# Fitting a minibinder to a Flavobacteriales strand surface

How does a helical protein grip a set of strands where nonpolar side chains lie beside charges and exposed backbone? It has to cover the greasy patches while giving any polar group it buries a substitute for water. Here a 70-residue minibinder faces that problem on the carboxypeptidase regulatory-like domain-containing protein of a Flavobacteriales bacterium.

Target sequence: MRLVNIACLFLPYLAAAQTAEQVQLHGTVTDARSGKVVHTTVEWRDPAGALMALAPVNTDGRYALFVPADARGTLCVLAENGYADLHVPLPDLRLDARTFGIDLVLQPR

Starting binder: QIEELVREFADLVEEVANDSDDYRPFAERNMKVLKKYLKRYEKASPEEKARIIRTIRNQMMSMETYLSWQ

A model of the two together, with the target as the first chain:
């Protein structure tokens, strides 16, 4: 009848589960002047500029990109047609958030 | 197993690409990224293998989420 001893056996499992988390980056991609959806690809690049992952933007202008919680670098849109390239530094994702909203607004040239 | 994961990944890439012809460059770029990770996987430690698998699954979740909105 020592409940404290049983509770101690579960604590390491909970800590391990928390450290394996990925984060969903999500938001919209729009034209800064018109507010219209821009059909493009959202990229995660590491600090050296290497392409790590990419996600398409749907017809509603929404994207979702899953990254490791320790991801570093930038969220990028390298639009070829009429927009300036956009680079947004990733925030510290280890703040125990499961999702992170980042709306991307492209500047027309 | 890695072979099954690769098949599932390729199926998802094709499904996204078939959603619009405009996504053909997306499909090519995704498969190129996968190939890069598979080369690293062959030589990776068990810890690095786990990180590579997680990275591949994260990209699959991104594609699955896109498809769920259609």
């Amino acid at each position: 009848m020592r409940l404290v001893n049983i509770a101690c056996l579960f604590l390491p499992y909970l800590a391990a589960a928390q450290t394996a988390e990925q984060v969903q980056l999500h938001g919209t991609v729009t034209d800064a002047r018109s507010g219209k959806v821009v059909h493009t690809t959202v990229e995660w690049r590491d600090p050296a500029g290497a392409l790590m992952a990419l996600a398409p933007v749907n017809t509603d202008g929404r994207y979702a990109l899953f990254v490791p919680a320790d991801a570093r670098g930038t969220l990028c849109v390298l639009a070829e047609n009429g927009y300036a390239d956009l680079h947004v530094p990733l925030p510290d994702l280890r703040l125990d958030a499961r999702t992170f909203g980042i709306d991307l607004v492209l500047q027309p040239r | 197993q890695i072979e099954e994961l690769v098949r599932e990944f390729a199926d998802l890439v094709e499904e996204v690409a078939n959603d619009s012809d405009d996504y053909r460059p997306f499909a090519e770029r995704n498969m190129k990224v996968l190939k890069k990770y598979l080369k690293r996987y062959e030589k990776a430690s068990p810890e690095e293998k786990a990180r590579i698998i997680r990275t591949i699954r994260n990209q699959m979740m991104s594609m699955e989420t896109y498809l769920s909105w259609q």

The binder meets the target mainly through its second and third helices and a loop. All structures and binding effects here, however plausible, are predictions rather than measurements. Each candidate is made from, and compared with, the baseline, meaning the best design so far. Residues belong to the binder unless marked as the target's.

## 1. R29N/N58K

In which direction does R29N/N58K push predicted binding?

Result: Sharply downward, so the starting design stays. In that design, R29 on helix 2 forms a salt bridge with target E43, and N58 on helix 3 rests against target Q22 and F66. The candidate cannot be placed reliably on the target, so its contacts are unknown and neither mutation can be singled out.

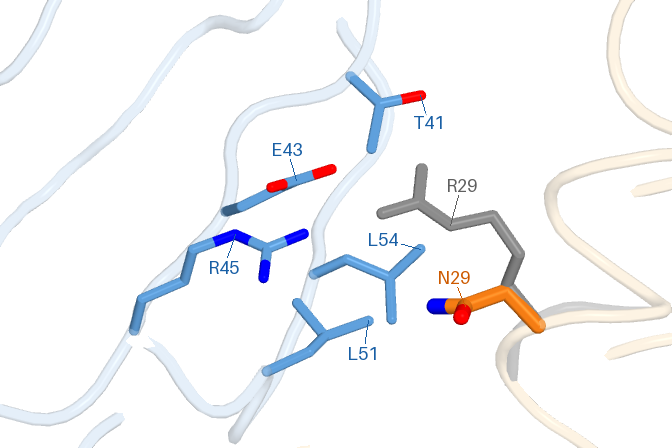
R29N overlaid on the earlier pose, with the old side chain gray, the new one orange, and target residues including E43, R45 and L54 blue. Dashes in these pictures mark polar contacts in a single prediction; the text goes by what most predictions agree on, which may be fewer bonds.

## 2. R54K

Is the R54K candidate predicted to bind worse than the baseline?

Result: No, they're comparable, and the baseline stands. R54 on helix 3 only grazes target A20, and lysine only grazes target E21. Exchanging one positive side chain for another at the rim probably changes little that the target senses.

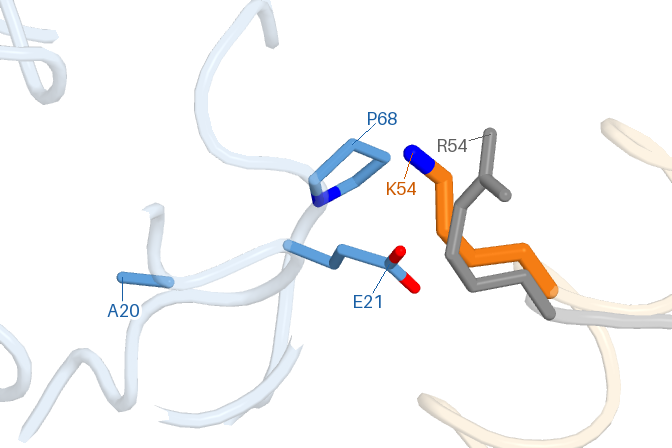
R54K beside target A20, E21 and P68.

## 3. N58L

Is predicted binding lost with N58L?

Result: No, it's gained, and N58L enters the baseline. Leucine keeps the asparagine's contacts with target Q22 and F66 and also reaches target V67 and P68. The two side chains are similar in size, but leucine has hydrocarbon in place of an amide, which likely suits this mostly nonpolar patch.

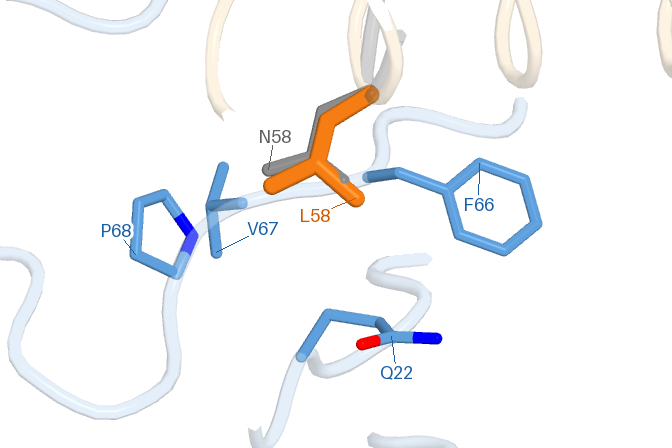
N58L with target Q22, F66, V67 and P68.

## 4. F26V/Q59I

Is the F26V/Q59I candidate expected to bind the target worse?

Result: Yes, worse, and both mutations are dropped. F26 on helix 2 lies across target L54, A55 and P56, whereas valine meets target T41 and P56. On helix 3, isoleucine retains Q59's contact with target A53 but cannot make its hydrogen bond to the backbone of target L54. Either loss could explain the decline.

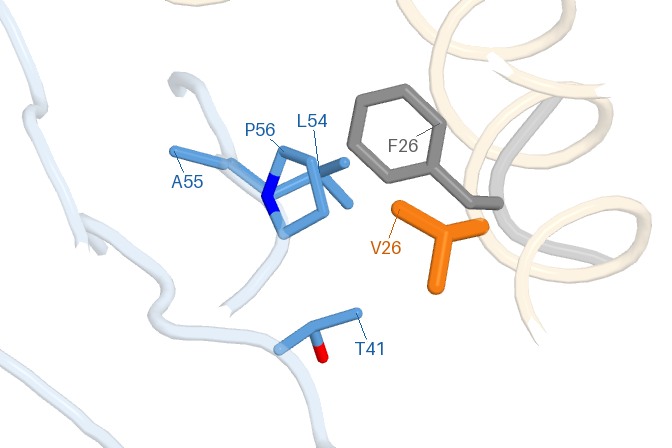
F26V with target T41, L54, A55 and P56.

## 5. D22V

In terms of modelled binding, is D22V an improvement or a regression?

Result: Neither; it performs on par and is not adopted. In the loop, D22 just brushes target H39, and valine finds no lasting partner. With so little contact either way, removing the charge seems unimportant on this baseline.

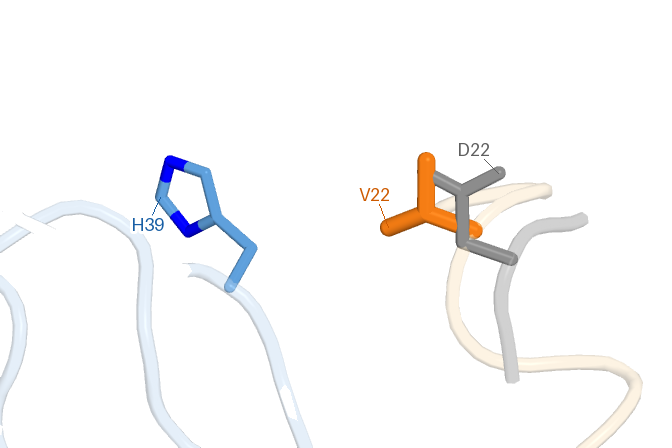
D22V near target H39.

## 6. T65V/Y66W

What is the call on T65V/Y66W: keep, cut, or indifferent?

Result: Cut; predicted binding worsens. On helix 3, valine keeps T65's contact with target A64 and adds target F66, while tryptophan covers target P56 and N58 just as tyrosine does. Y23 also loses its hydrogen bond and packing with target H39. The missing threonine hydroxyl or the bulkier ring may be responsible, but the contacts don't settle it.

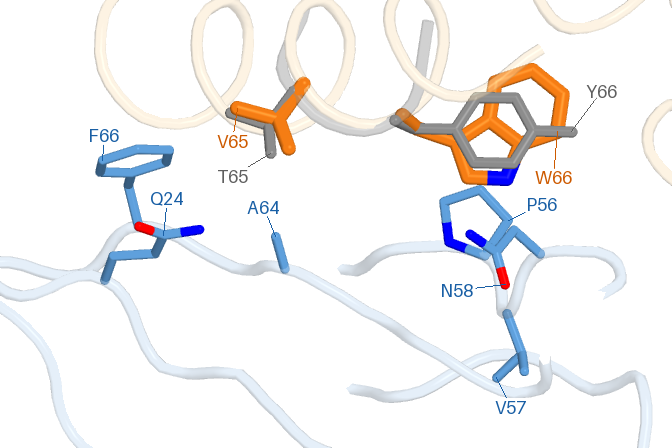
T65V/Y66W with target P56, N58, A64 and F66.

## 7. S62D

Which way does S62D move computed binding?

Result: Steeply downward, so serine stays. S62 on helix 3 sits against target L65 and hydrogen-bonds to the backbone of target F66. Aspartate retains both contacts and adds packing against that phenylalanine, while R54 gains a salt bridge with target E21. These gains don't explain the drop; a likely cause is the cost of burying a charge among nonpolar residues.

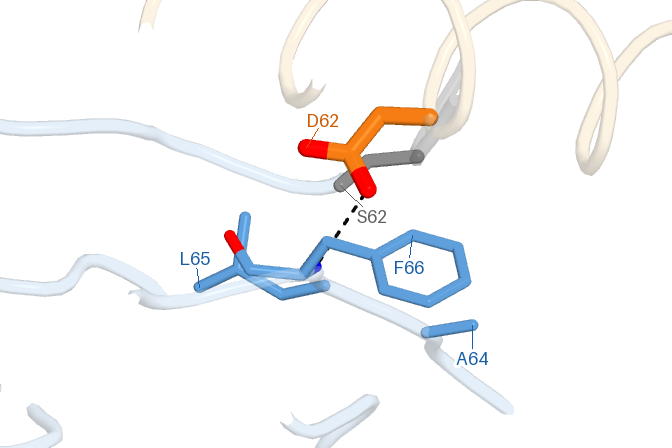
S62D with target A64, L65 and F66.

## 8. R29D

Is the R29D candidate a worse binder than the baseline in the prediction?

Result: No, they're comparable, and arginine remains. R29 pairs with target E43 but also lies near positive target R45. Aspartate gives up the bridge and faces a like charge in target E43, though it still touches target L54. The opposite target charges may offset each other. Y23 again lets go of target H39, suggesting that this contact is dispensable.

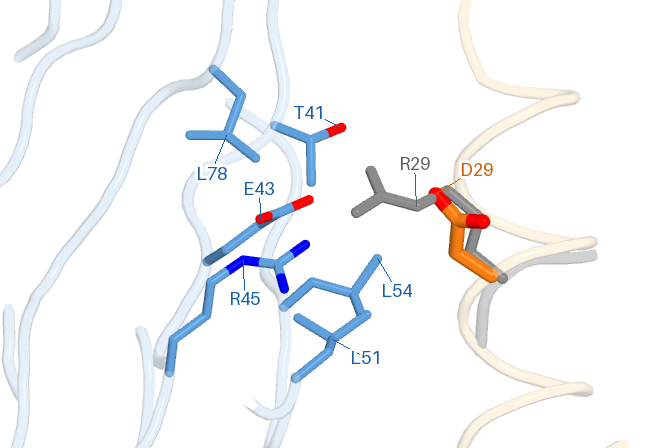
R29D with target E43, R45 and L54.

## 9. R29E/L58Q

Is modelled binding lost with R29E/L58Q?

Result: Yes, it declines severely, and the baseline is unchanged. No trustworthy bound arrangement emerges to compare with R29's salt bridge or L58's packing on target Q22, F66, V67 and P68. Since position 29 tolerates aspartate, suspicion falls on the polar glutamine at 58, although this pair doesn't isolate it.

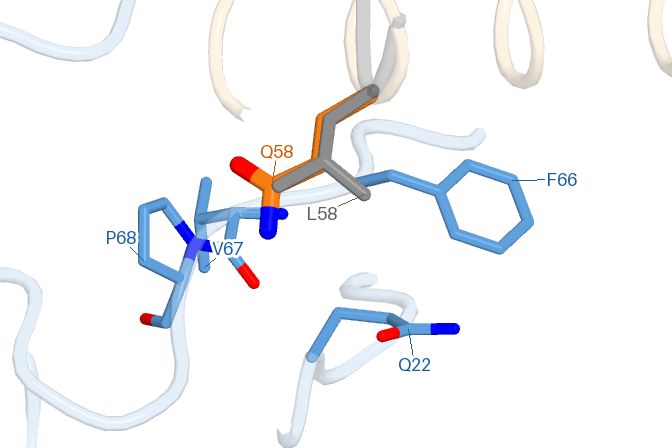
L58Q overlaid on the earlier pose, with target Q22, F66, V67 and P68.

## 10. T65I/Q70N

Is T65I/Q70N predicted to weaken the hold on the target?

Result: Yes, it is weaker, and neither mutation is kept. Isoleucine adds target F66 to T65's contact with target A64, while the shortened terminal residue loses a faint touch on target N58. As with T65V/Y66W, extra nonpolar contact accompanies a poorer outcome. This hints that threonine suits position 65, but both candidates carry a second mutation.

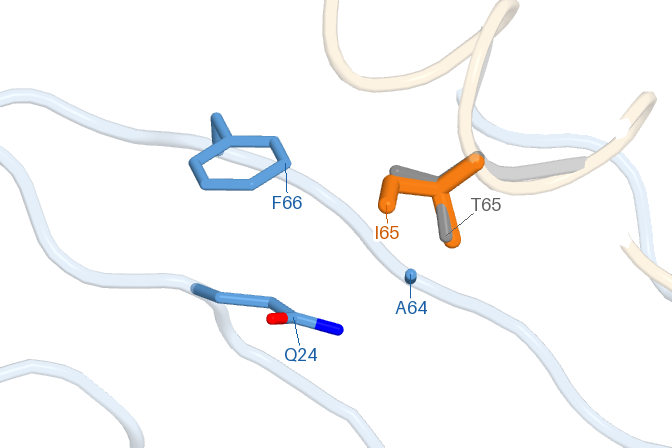
T65I with target Q24, A64 and F66.

## 11. S62N

For predicted binding, is S62N an improvement or a regression over the baseline?

Result: A regression, so it is discarded. Asparagine preserves serine's contact with target L65 and its backbone hydrogen bond, adding packing on target F66. Elsewhere, N30 leaves target L54, Y23 leaves target H39, and R54 pairs with target D70. Because even a neutral replacement does harm, size probably matters at 62, with aspartate's charge an additional burden.

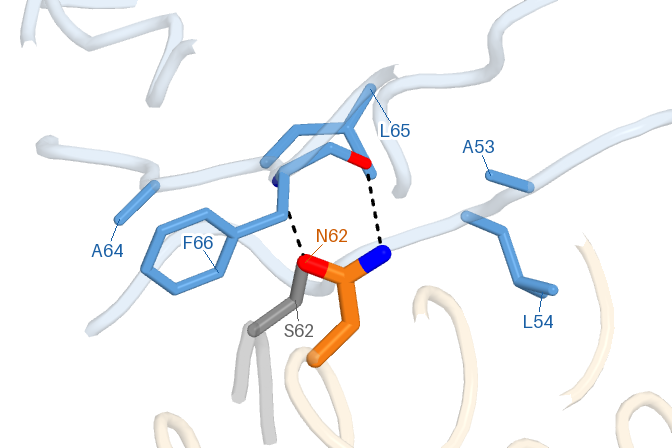
S62N with target A53, L54, L65 and F66.

## 12. R29K/V33L

Keep, cut, or indifferent: what is the call on R29K/V33L?

Result: Keep; computed binding improves, and both mutations join N58L in the baseline. Lysine maintains the salt bridge with target E43, still near target R45, and touches target L51 as well as L54. One helical turn along, leucine contacts target M52 where valine met target L51. Q59 also gains packing on target L54. Better coverage of this nonpolar stretch may be the reason, though neither mutation can claim it alone.

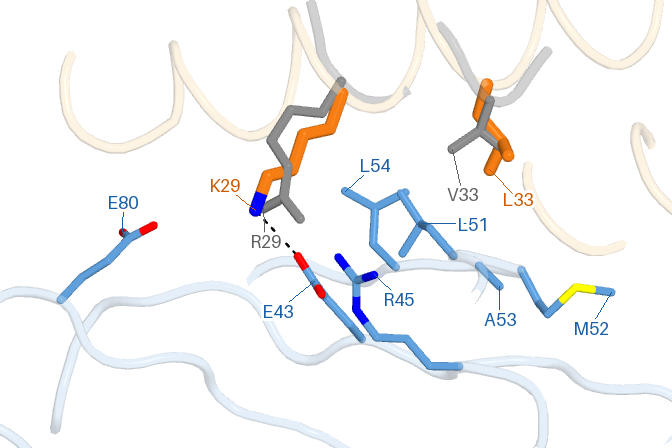
R29K/V33L with target E43, R45, L51, M52 and L54.

## 13. D22V

In which direction does D22V push predicted binding on the present baseline?

Result: Upward, and it is carried forward. Aspartate only skims target H39, but valine now settles against it, plausibly giving the ring a nonpolar surface to lean on. The same mutation is neutral in candidate 5, so R29K/V33L may shift how the loop meets the target.

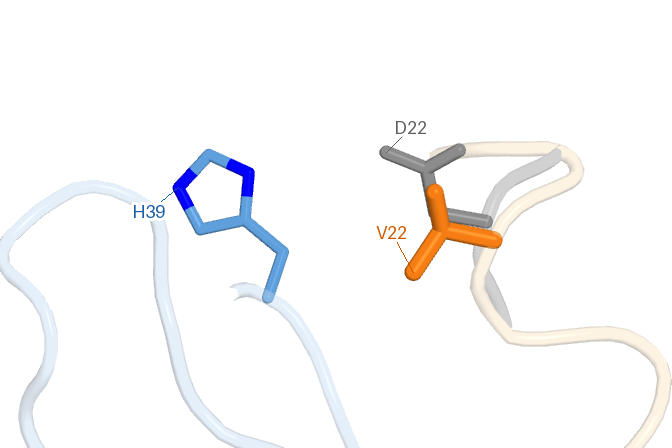
D22V beside target H39.

## 14. L58F/S62L

Is the L58F/S62L candidate modelled as worse at binding than the baseline?

Result: Yes, far worse, and it is set aside. In the baseline, L58 fits against target Q22, F66, V67 and P68, and S62 bonds to the backbone of target F66. The candidate has no dependable docked position. Both replacements add bulk, and leucine lacks serine's hydroxyl, so crowding is a reasonable guess.

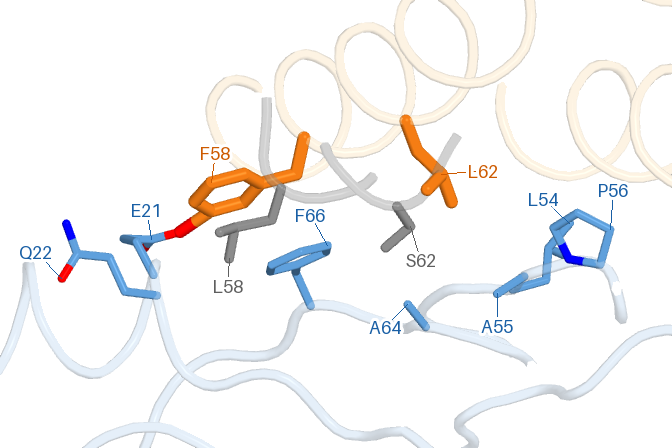
L58F/S62L with target Q22, L54, A64 and F66.

## 15. M31E/Y37F

Is computed binding lost with M31E/Y37F?

Result: Yes, a great deal, and the baseline holds. Y37 on helix 2 hydrogen-bonds to the backbone of target M52; phenylalanine, without the hydroxyl, merely rests on that residue. Y23's bond to the backbone of target V57 also disappears, as does V16's contact with target P56. Neither residue at 31 steadily touches the target, but glutamate could disturb the binder's own fold, so the hydroxyl cannot take all the blame.

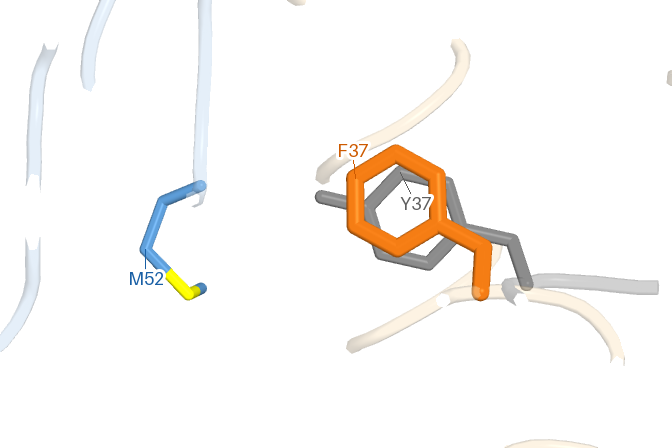
Y37F beside target M52.

## 16. N30A

Is the N30A candidate expected to bind the target worse?

Result: No, about equally, and asparagine is retained. N30 on helix 2 leans on target L54, which alanine scarcely reaches, and Q59 loses contact with target A53. These contacts appear to contribute little, perhaps because F26 and K29 also cover target L54.

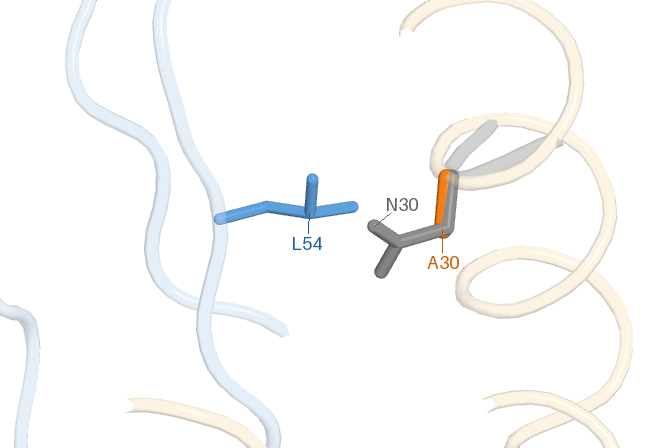
N30A beside target L54.

## 17. F26V

Is F26V alone an improvement or a regression in modelled binding?

Result: A regression, so phenylalanine stays. Its ring spans target L54, A55 and P56, while valine makes only glancing contact with target T41, L54 and P56. V16, V22 and Q59 lose packing too. The ring seems both to fill space and to seat its neighbors, and its removal could account for candidate 4 without any effect from Q59I.

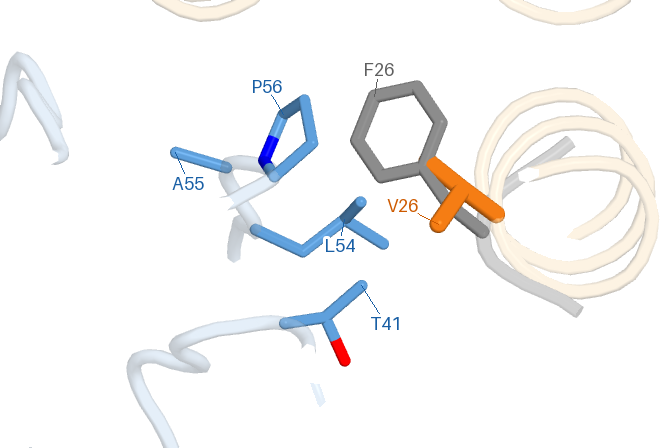
F26V near target T41, L54, A55 and P56.

## 18. F26V/R54Q

What is the verdict on F26V/R54Q: keep, cut, or indifferent?

Result: Cut; predicted binding worsens. In place of the ring's broad contact, valine just brushes target T41 and L54. Position 54 hardly reaches target E21 as either arginine or glutamine. A new salt bridge from R51 to target D70 brings no rescue, and given candidate 17, F26V is the likely cause.

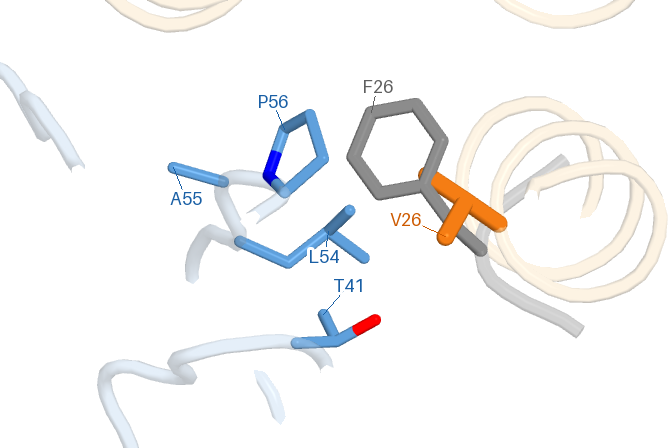
F26V among target T41, L54, A55 and P56.

## What does this target want from a binder?

The best design is candidate 13, which carries D22V/R29K/V33L/N58L and is predicted to bind far better than the start.

Final binder: QIEELVREFADLVEEVANDSDVYRPFAEKNMKLLKKYLKRYEKASPEEKARIIRTIRLQMMSMETYLSWQ

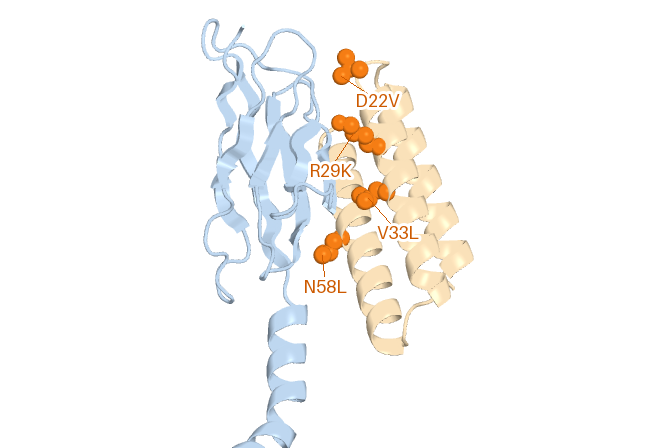
The final complex, with the target pale blue, the binder pale orange, and side chains that differ from the start as orange spheres.

The predictions favor nonpolar side chains matched to each patch: a phenylalanine ring at 26 over target L54, A55 and P56, and leucine at 58 against target F66, V67 and P68. K29 and L33 help as a pair, and with them in place, so does V22 against target H39.

They also favor a small serine at 62, bonded to the backbone of target F66. Y23, Y37 and Q59 bond to the backbone of target V57, M52 and L54 respectively, while T65, Y66 and W69 cover the area around target P56, N58 and A64, although none of these binder positions is tested alone.

The changes to avoid, by these predictions, are shrinking F26 and putting bulk or negative charge at 62. Paired mutations also counsel caution about polar or larger residues at 58, nonpolar ones at 65, and losing Y37's hydroxyl. Positions 30 and 54 look more forgiving, and the salt bridge at 29 appears optional.